The target is a PD(D/E)XK endonuclease domain-containing protein from Hyphomicrobiales.

Target sequence: MNVDHDVLRRLSKGDQGALDLGKAAEHLVCADLILAGYRCYLSDQGLSYDLVVDVNGRLVRVQVKATCFPSNMNATGRAERIGYTFHVRRRGKASKGTRLSAEHCDVVALVALDIQAIAYRPLHEVGQCCQLMPPDHVFAGKFKRSPVVPITGLPFSEAIQRIGGSNV

Starting minibinder sequence: MSELERLMDEYEEVLTSPAMRALFEEHGQDHEEAIRNFRGFRRYQERYRAAYEGSETGRLYVRQYRQSIRQMRRLIEEARREAQ

Predicted starting complex, target first:
Amino acid sequence: MNVDHDVLRRLSKGDQGALDLGKAAEHLVCADLILAGYRCYLSDQGLSYDLVVDVNGRLVRVQVKATCFPSNMNATGRAERIGYTFHVRRRGKASKGTRLSAEHCDVVALVALDIQAIAYRPLHEVGQCCQLMPPDHVFAGKFKRSPVVPITGLPFSEAIQRIGGSNV
Amino acid sequence: MSELERLMDEYEEVLTSPAMRALFEEHGQDHEEAIRNFRGFRRYQERYRAAYEGSETGRLYVRQYRQSIRQMRRLIEEARREAQ
Repeated sequence: MNVDHDVLRRLSKGDQGALDLGKAAEHLVCADLILAGYRCYLSDQGLSYDLVVDVNGRLVRVQVKATCFPSNMNATGRAERIGYTFHVRRRGKASKGTRLSAEHCDVVALVALDIQAIAYRPLHEVGQCCQLMPPDHVFAGKFKRSPVVPITGLPFSEAIQRIGGSNV
Repeated sequence: MSELERLMDEYEEVLTSPAMRALFEEHGQDHEEAIRNFRGFRRYQERYRAAYEGSETGRLYVRQYRQSIRQMRRLIEEARREAQ
């Protein structure tokens, strides 16, 4: 299903639109995980995560973060680099911006709404924000390894292999 | 033909050239993978091309392709001079 970018632009301009976009992203993630063969449940109101996924009896907490459109990921004065930026964690109350918030989920789902792409990462692997390149990103004219990976190729199955803990 | 389509045609022409293959091999980078990634992205863009027309996102893609083409042509020219 193709997404209507004019609708996304309209919704992205308001606070109520942001709530609707978050809800849409949660449903997209739930559908993606169900179609990948997982039992997936939307969380009750008031919890710090959006979904619970049953992985062979192990309950995995998933938080969903969404971005409507890519933007320039690079600082002013550098060559532009198009990509998706997600604000995953807030600064913790215990420090002056150097400590991230406590773990509130096991995996974060990162949704690019304009193309309906979904990436999954363990929370412990991400900091305050996460940047992902568009699918099958363009060669930038340099032969240097980039720490920024494409939004494709980060499936839930690989993310759960890297989270700790066990079911008892 | 839209500006983005024209730039993607030029980008593909430069990327697939023998000169770029040689540069990828010189730097130990997978040239065939780079071509596959671009062609995959190009097919992906076809679904959204009309929606990006006239948008800030579309303008960002145009600028990124222009920059990438310039960089590749510079690398090719530098390699040509060094071989002389």

Every structure and binding effect described here came from a computer model's predictions, and none was measured.

## Trial 1: Y11H and L60W

In the binder's first helix, Tyr11 touched the target's Val138 and hydrogen-bonded to its Phe139 backbone. Leu60, in helix 4, rested on target Ser71 and Ile82. Replacing both was predicted to weaken binding greatly. The model could not place the variant reliably. Histidine may have been too short or tryptophan too bulky, but the effects could not be separated.

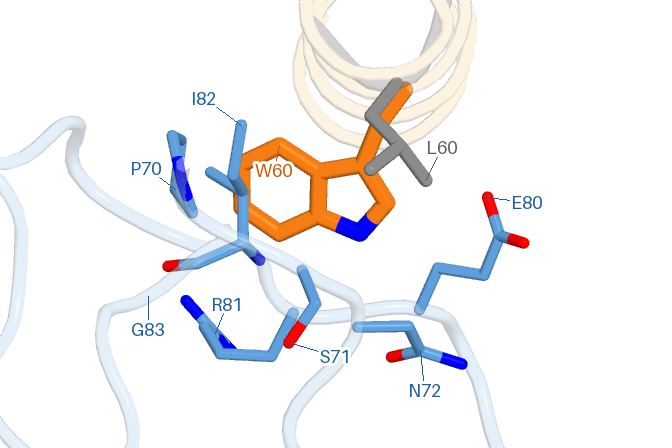
L60W overlaid on the earlier pose near target Ser71 and Ile82, with the old side chain gray, the new one orange and target residues blue. The close-ups each come from a single predicted structure, whose polar contacts are dashed; only those that persist from model to model count as bonds in the text.

## Trial 2: Q29R and Y44I

The binder's loop residue Gln29 lay against target Phe143, while Tyr44 in helix 3 touched target Pro135 and Ile115, hydrogen-bonding to the latter's backbone. This pair of mutations was predicted to be beneficial and was carried forward.

The pose shifted. Arg29 touched target Phe143 and Pro147 and hydrogen-bonded to the backbone at Phe143 and Arg145, while Ile44 kept only its Ile115 contact. Arginine's reach and hydrogen-bond donors plausibly suited the exposed loop backbone, though either mutation could have helped.

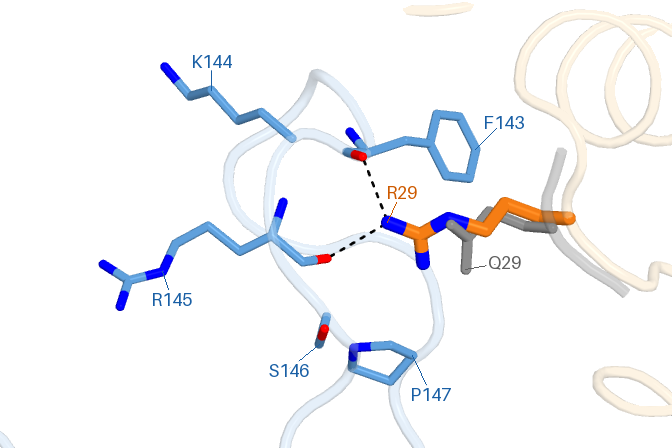
Q29R beside target Phe143, Arg145 and Pro147, with the old binder overlaid on the new pose.

## Trial 3: N37R, R47E and Y61W

In helix 3, Asn37 grazed target Pro135 and His137, and Arg47's backbone hydrogen-bonded to target Asn2. Helix 4's Tyr61 sat against target Pro70, Ile82 and Pro134. Compared with the best design so far, the triple mutant was predicted to bind much more weakly. With no dependable placement and both charge and bulk altered, the cause remained open.

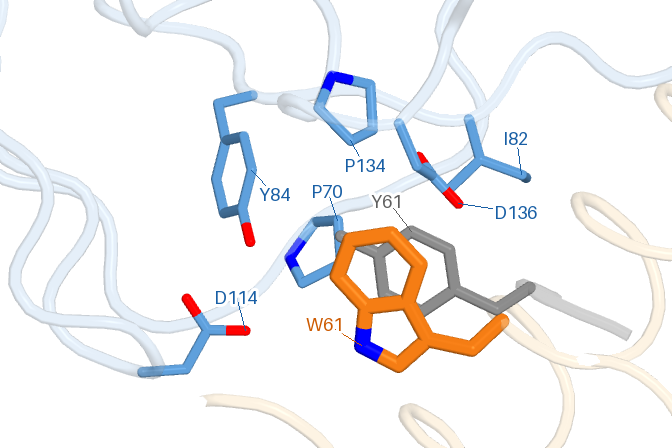
Y61W near target Pro70, Ile82 and Pro134.

## Trial 4: I44R, Q67Y and L75V

The binder's Ile44 touched target Ile115. In helix 4, Gln67 brushed target Ala79 and Glu80, and Leu75 met Phe143. The combination was predicted to be strongly deleterious. Arg44 made only glancing contacts, Tyr67 found no lasting partner, and Val75 met target Phe139 instead of Phe143. Valine may have been too short to cover Phe143, although it was not tested alone.

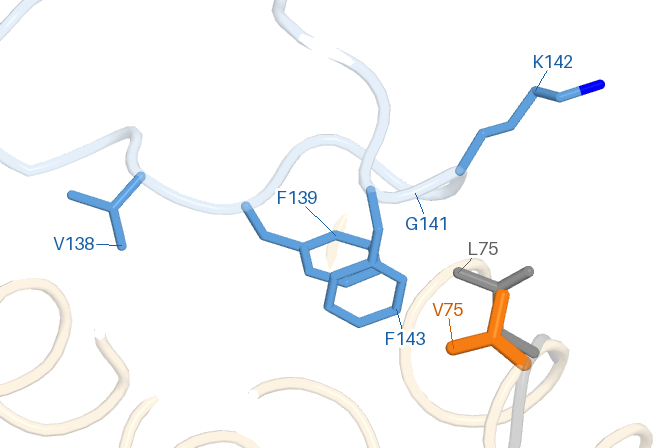
L75V near target Phe139 and Phe143.

## Trial 5: N37Q and A51G

Both positions lay in helix 3, where Asn37 skimmed target Pro135 and His137 and Ala51 touched target His5. The mutations were predicted to strengthen binding, and both were kept.

Gln37 settled against Pro135 and hydrogen-bonded to His137, while Gly51's backbone bonded to target Arg9. Glutamine's extra methylene probably brought its amide within reach, and glycine may have let the helices approach more closely.

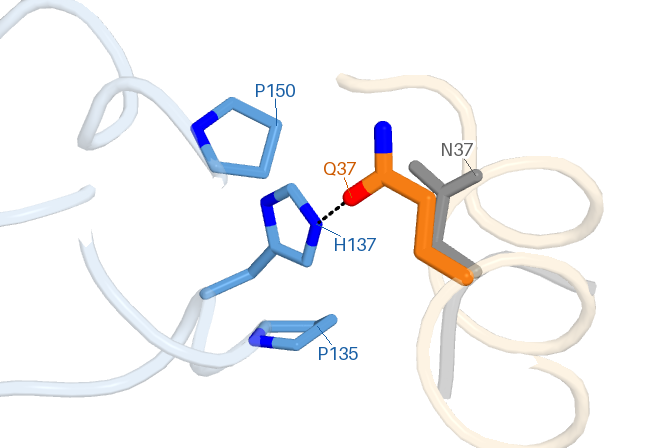
N37Q beside target Pro135 and His137.

## Trial 6: G51D and Y61W

The binder's Gly51 had its backbone bond to target Arg9, and Tyr61 lay against target Pro70, Ile82 and Pro134. The predicted effect was neutral, so neither mutation was adopted.

Trp61 kept those partners and added target Ile151. Asp51 hydrogen-bonded to the target's His5 backbone but sat near the like-charged Asp4, and hydrogen bonds were lost elsewhere. Gains and losses may have cancelled. Tryptophan evidently could fit here, so it was unlikely to explain trial 3 alone.

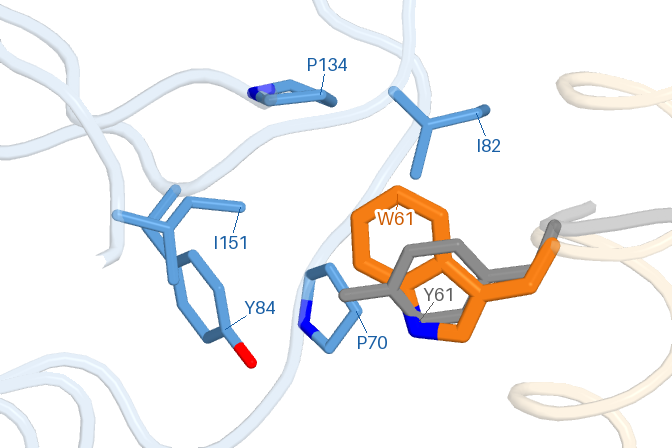
Y61W among target Pro70, Ile82, Pro134 and Ile151.

## Trial 7: Y61V and M72F

These helix 4 mutations replaced Tyr61, on the target's Pro70, Ile82 and Pro134 patch, and Met72, on target Val138. Binding was predicted to weaken sharply, and the binder's position became uncertain. Valine probably could not span a patch that accommodated large aromatic rings, and rigid phenylalanine may have fitted less easily than flexible methionine.

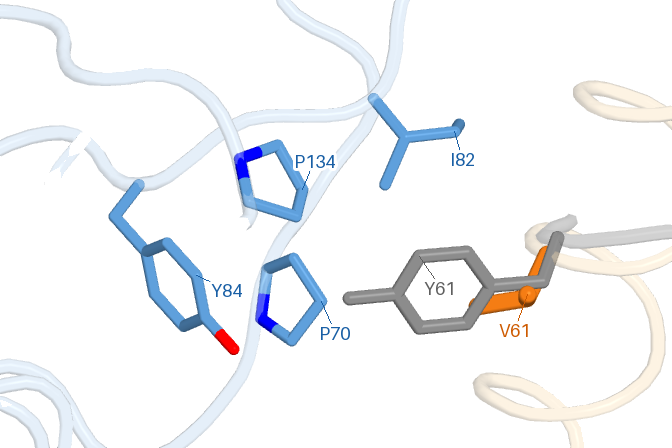
Y61V near target Pro70, Ile82 and Pro134.

## Trial 8: R29Q, Y48Q and G51A

The binder's Arg29 bonded to the target backbone at Phe143 and Arg145, and Gly51 to Arg9. Tyr48, in helix 3, touched target Asn2, Val3, His5, Asp114 and Ile115 and hydrogen-bonded to Gln116. These changes were predicted to be highly deleterious.

Gln48 bonded to the target's Met1 and Val3 backbone but lost Asp114 and Gln116. Gln29 bonded to the Lys144 backbone, and Ala51 touched His5. The other two mutations partly undid earlier beneficial pairs, so Gln48 could not take all the blame.

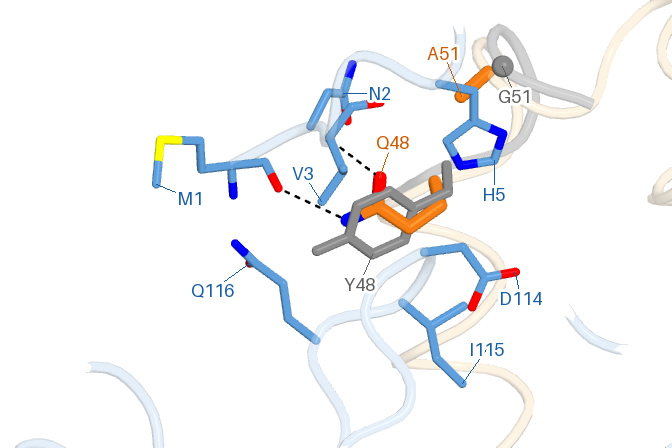
Y48Q and G51A near target Val3, His5, Ile115 and Gln116.

## Trial 9: G40E, I44A and Q71V

In helix 3, Gly40 had no consistent partner and Ile44 touched target Ile115. Helix 4's Gln71 only skirted target Val138, Phe139 and Ala140. Together, the mutations were predicted to strengthen binding, giving a new best design so far.

Glu40 reached target Thr152, and Val71 nestled against Val138 and Gly141. Ala44 made little contact, but binder Phe41 gained target Ile151 and Gln45 gained Ile115. Valine's nonpolar surface plausibly suited its patch, and glutamate favors a helix more than glycine does, though no mutation was isolated.

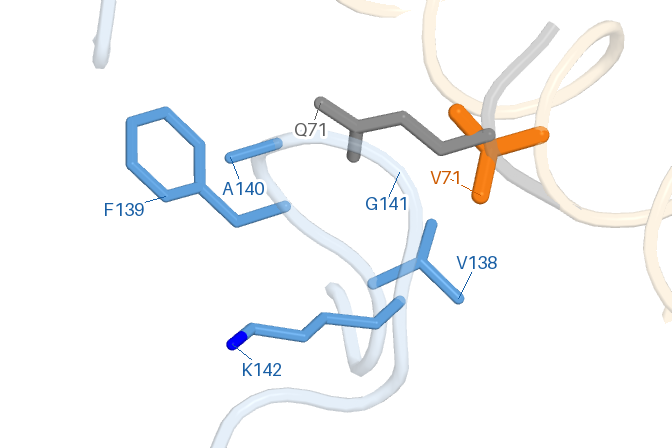
Q71V beside target Val138 and Gly141.

## Trial 10: Y11S and Y52E

The binder's Tyr11 touched and hydrogen-bonded to target Asp136. Tyr52, in helix 3, did the same with target Asp114 and also met His5. Substituting both was predicted to weaken binding severely. No reliable complex emerged. Serine probably lacked the reach, while glutamate would have placed negative charge beside Asp114.

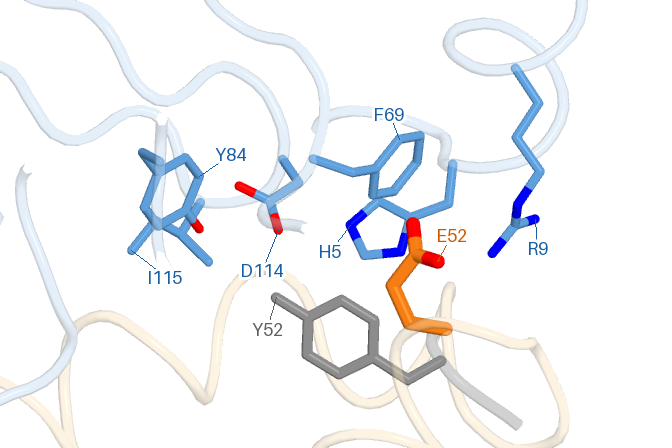
Y52E overlaid on the earlier pose near target His5 and Asp114.

## Trial 11: A44R and R63E

The binder's Ala44 lightly touched target Ile115 and Thr152, and Arg63 in helix 4 formed a salt bridge with target Glu80. The pair was predicted to leave binding essentially unchanged and was not kept.

Arg44 lay along target Ile115, Ala117 and Thr152 and bonded to the Gln116 backbone, showing that arginine could fit here despite trial 4. Glu63 lost the salt bridge, but binder Arg59 took it over, which may have cushioned the charge reversal.

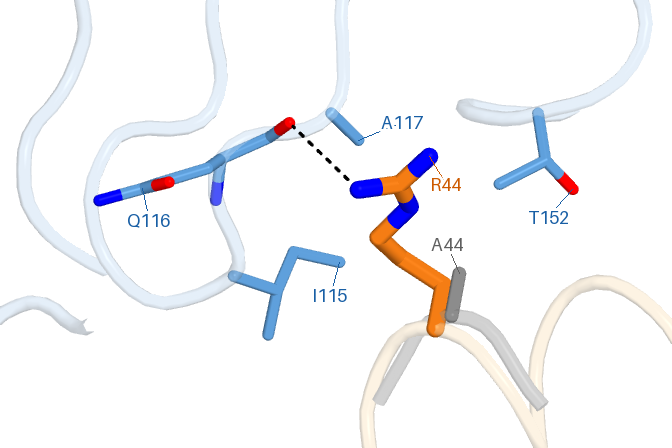
A44R beside target Ile115, Gln116, Ala117 and Thr152.

## Trial 12: R47E and Y61E

The binder's Arg47 touched target Asn2, and Tyr61 covered target Pro70, Ile82 and Pro134. Glutamate at both positions was predicted to be very deleterious, leaving the model unsure where the binder sat. Burying a carboxylate against that nonpolar patch was probably costly. R47E had also appeared in trial 3 and may have contributed both times.

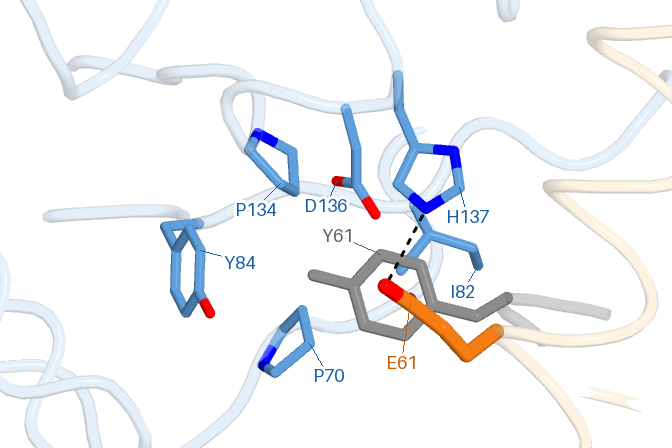
Y61E near target Pro70, Ile82 and Pro134.

## Trial 13: Y48H and Y52W

These helix 3 tyrosines hydrogen-bonded to the target, Tyr48 to Gln116 and Tyr52 to Asp114, and lay against its N-terminal segment. Exchanging them for other rings was predicted to weaken binding substantially. His48 made only faint contacts, Trp52 moved to target Ile115, and both hydrogen bonds disappeared. Aromatic character alone seemed insufficient without the right shape and polar group.

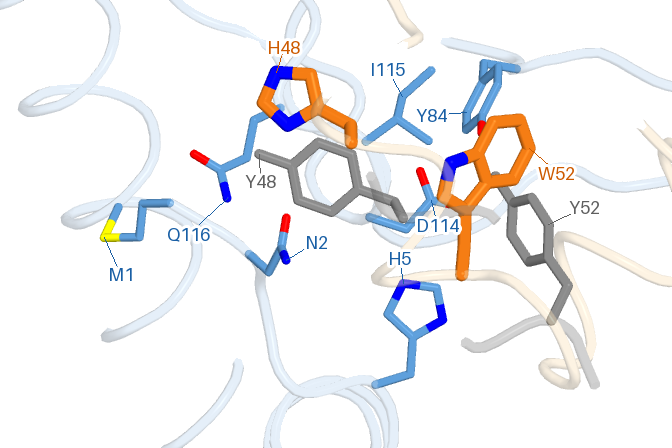
Y48H and Y52W near target Asp114, Ile115 and Gln116.

## Trial 14: Y48W and T57M

The binder's Tyr48 spanned target Asn2 and Val3 and the stretch from Asp114 to Gln116, while Thr57 in helix 4 touched target Pro70. A large loss of binding was predicted.

Trp48 made broad contact but lost the Gln116 hydrogen bond, and Met57 added target Ile82. Binder Gly51 also lost its bond to target Arg9, and Glu33 approached the like-charged target Glu158. The bulkier side chains may have nudged the binder out of alignment.

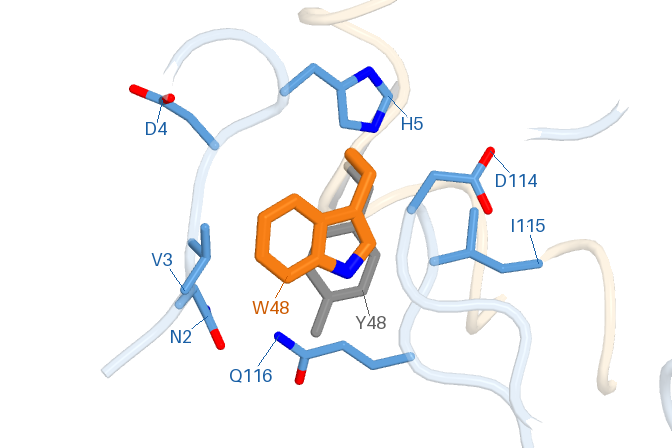
Y48W among target Val3, His5, Ile115 and Gln116.

## Trial 15: F38E and E40D

In helix 3, Phe38 just reached target Pro135, and Glu40 rested on target Thr152. These mutations were predicted to be strongly deleterious. The binder adopted a different pose, with Glu38 salt-bridged to the target's Arg39 and Asp40 lacking a stable partner. Phe38 may have supported the binder's own fold, and aspartate has less reach than glutamate and suits helices less well.

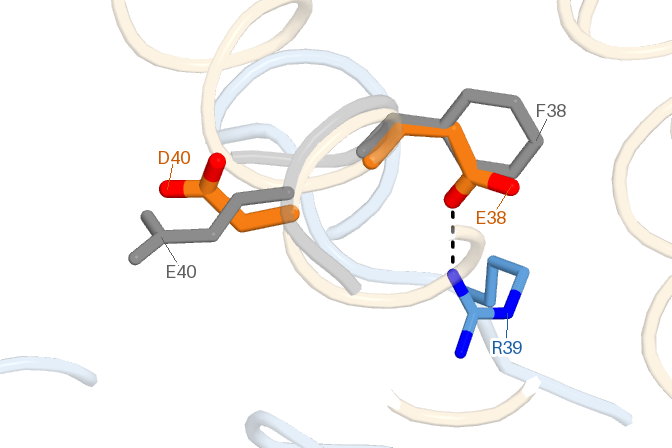
F38E and E40D with target Arg39, the old binder overlaid on the new pose.

## Trial 16: Q45V and R63K

Helix 3's Gln45 touched target Ile115, and Arg63 paired with target Glu80. The variant was predicted to bind far more weakly. Lys63 preserved the salt bridge, whereas Val45 nearly lost Ile115. Since position 63 had tolerated even glutamate in trial 11, the short, branched valine was the likelier cause, though these modest contact changes did not fully explain the drop.

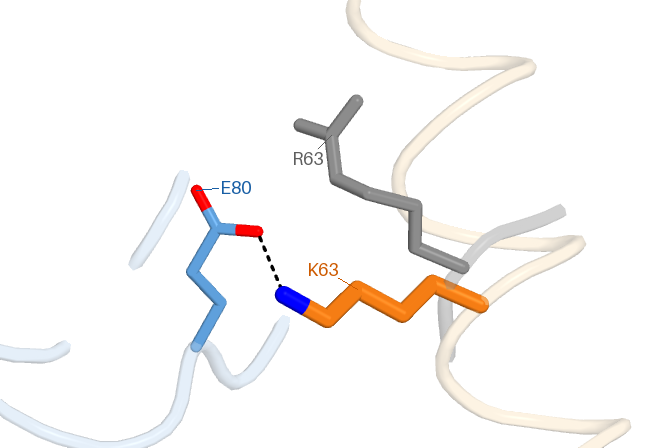
R63K beside target Glu80.

## Trial 17: R29I and L60D

The binder's Arg29 now hydrogen-bonded to the target's Lys144 backbone, and Leu60 sat against target Ser71 and Ile82. Mutating both was predicted to weaken binding drastically, and the model found no trustworthy arrangement. Isoleucine's side chain cannot hydrogen-bond, and aspartate would have put a charge against Ile82 near the acidic Glu80. Either could have been responsible.

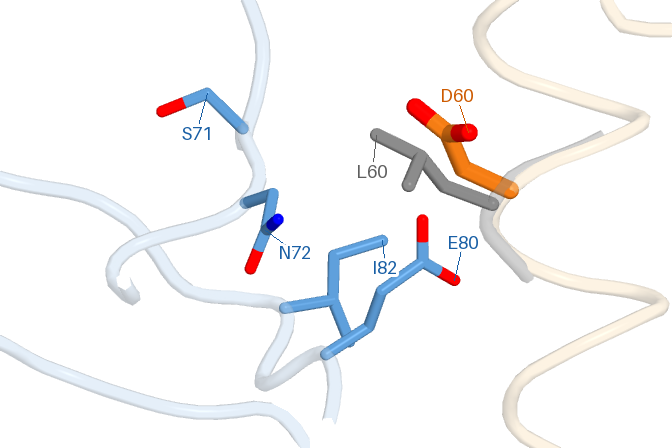
L60D overlaid on the earlier pose near target Ser71, Glu80 and Ile82.

## Trial 18: R47K and Y48S

The binder's Arg47 touched target Asn2, while Tyr48 lay between the target's N-terminus and Ile115, bonded to Gln116. This pair was predicted to be neutral, and the best design so far stood.

Lys47 made only light contact. Ser48 kept target Ile115 and formed hydrogen bonds to His5 and the Asp114 backbone. These may have compensated for the missing ring, so tyrosine was not the only workable choice.

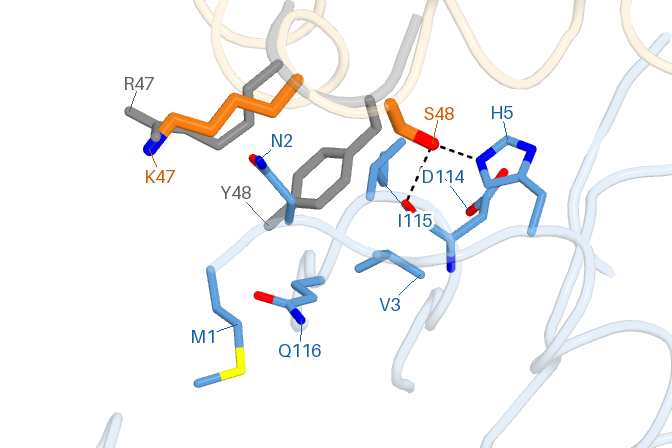
Y48S and R47K near target Asn2, His5, Asp114 and Ile115.

## What this target wants from a binder

The best design overall came from trial 9 and carried Q29R, N37Q, G40E, Y44A, A51G and Q71V. It was predicted to bind far more strongly than the starting design, with a confidently modelled interface.

Final sequence: MSELERLMDEYEEVLTSPAMRALFEEHGRDHEEAIRQFREFRRAQERYRAGYEGSETGRLYVRQYRQSIRVMRRLIEEARREAQ

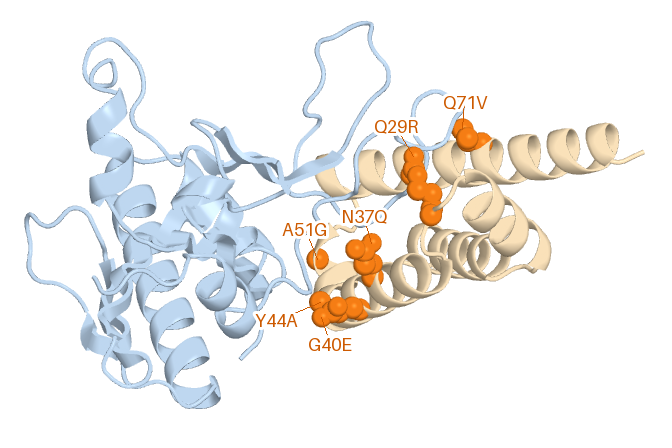
The final complex, with the target pale blue, the binder pale orange and side chains that differ from the start as orange spheres.

The predictions favored nonpolar coverage of the target's patch around Ile82 and Pro134, using binder Leu60, Phe41 and a large aromatic residue at position 61. Binder Val71 and Met72 covered target Val138, while Leu23, Phe24, His27 and Leu75 gathered around Phe143.

They also favored well-placed hydrogen bonds: binder Tyr11 to target Asp136, Tyr52 to Asp114, Gln37 to His137 and Arg29 to the Lys144 backbone. Position 48 accepted tyrosine or serine, each with its own bonds, while Glu40 and Gln45 had the length to reach target Thr152 and Ile115. Binder positions 44, 51 and 63 were more forgiving.

The predictions argued against acidic residues at binder positions 47, 52, 60 and 61, shorter side chains at 11, 45, 61 and 75, and other rings in place of Tyr48. Because every trial combined mutations, these preferences remained inferences about individual positions.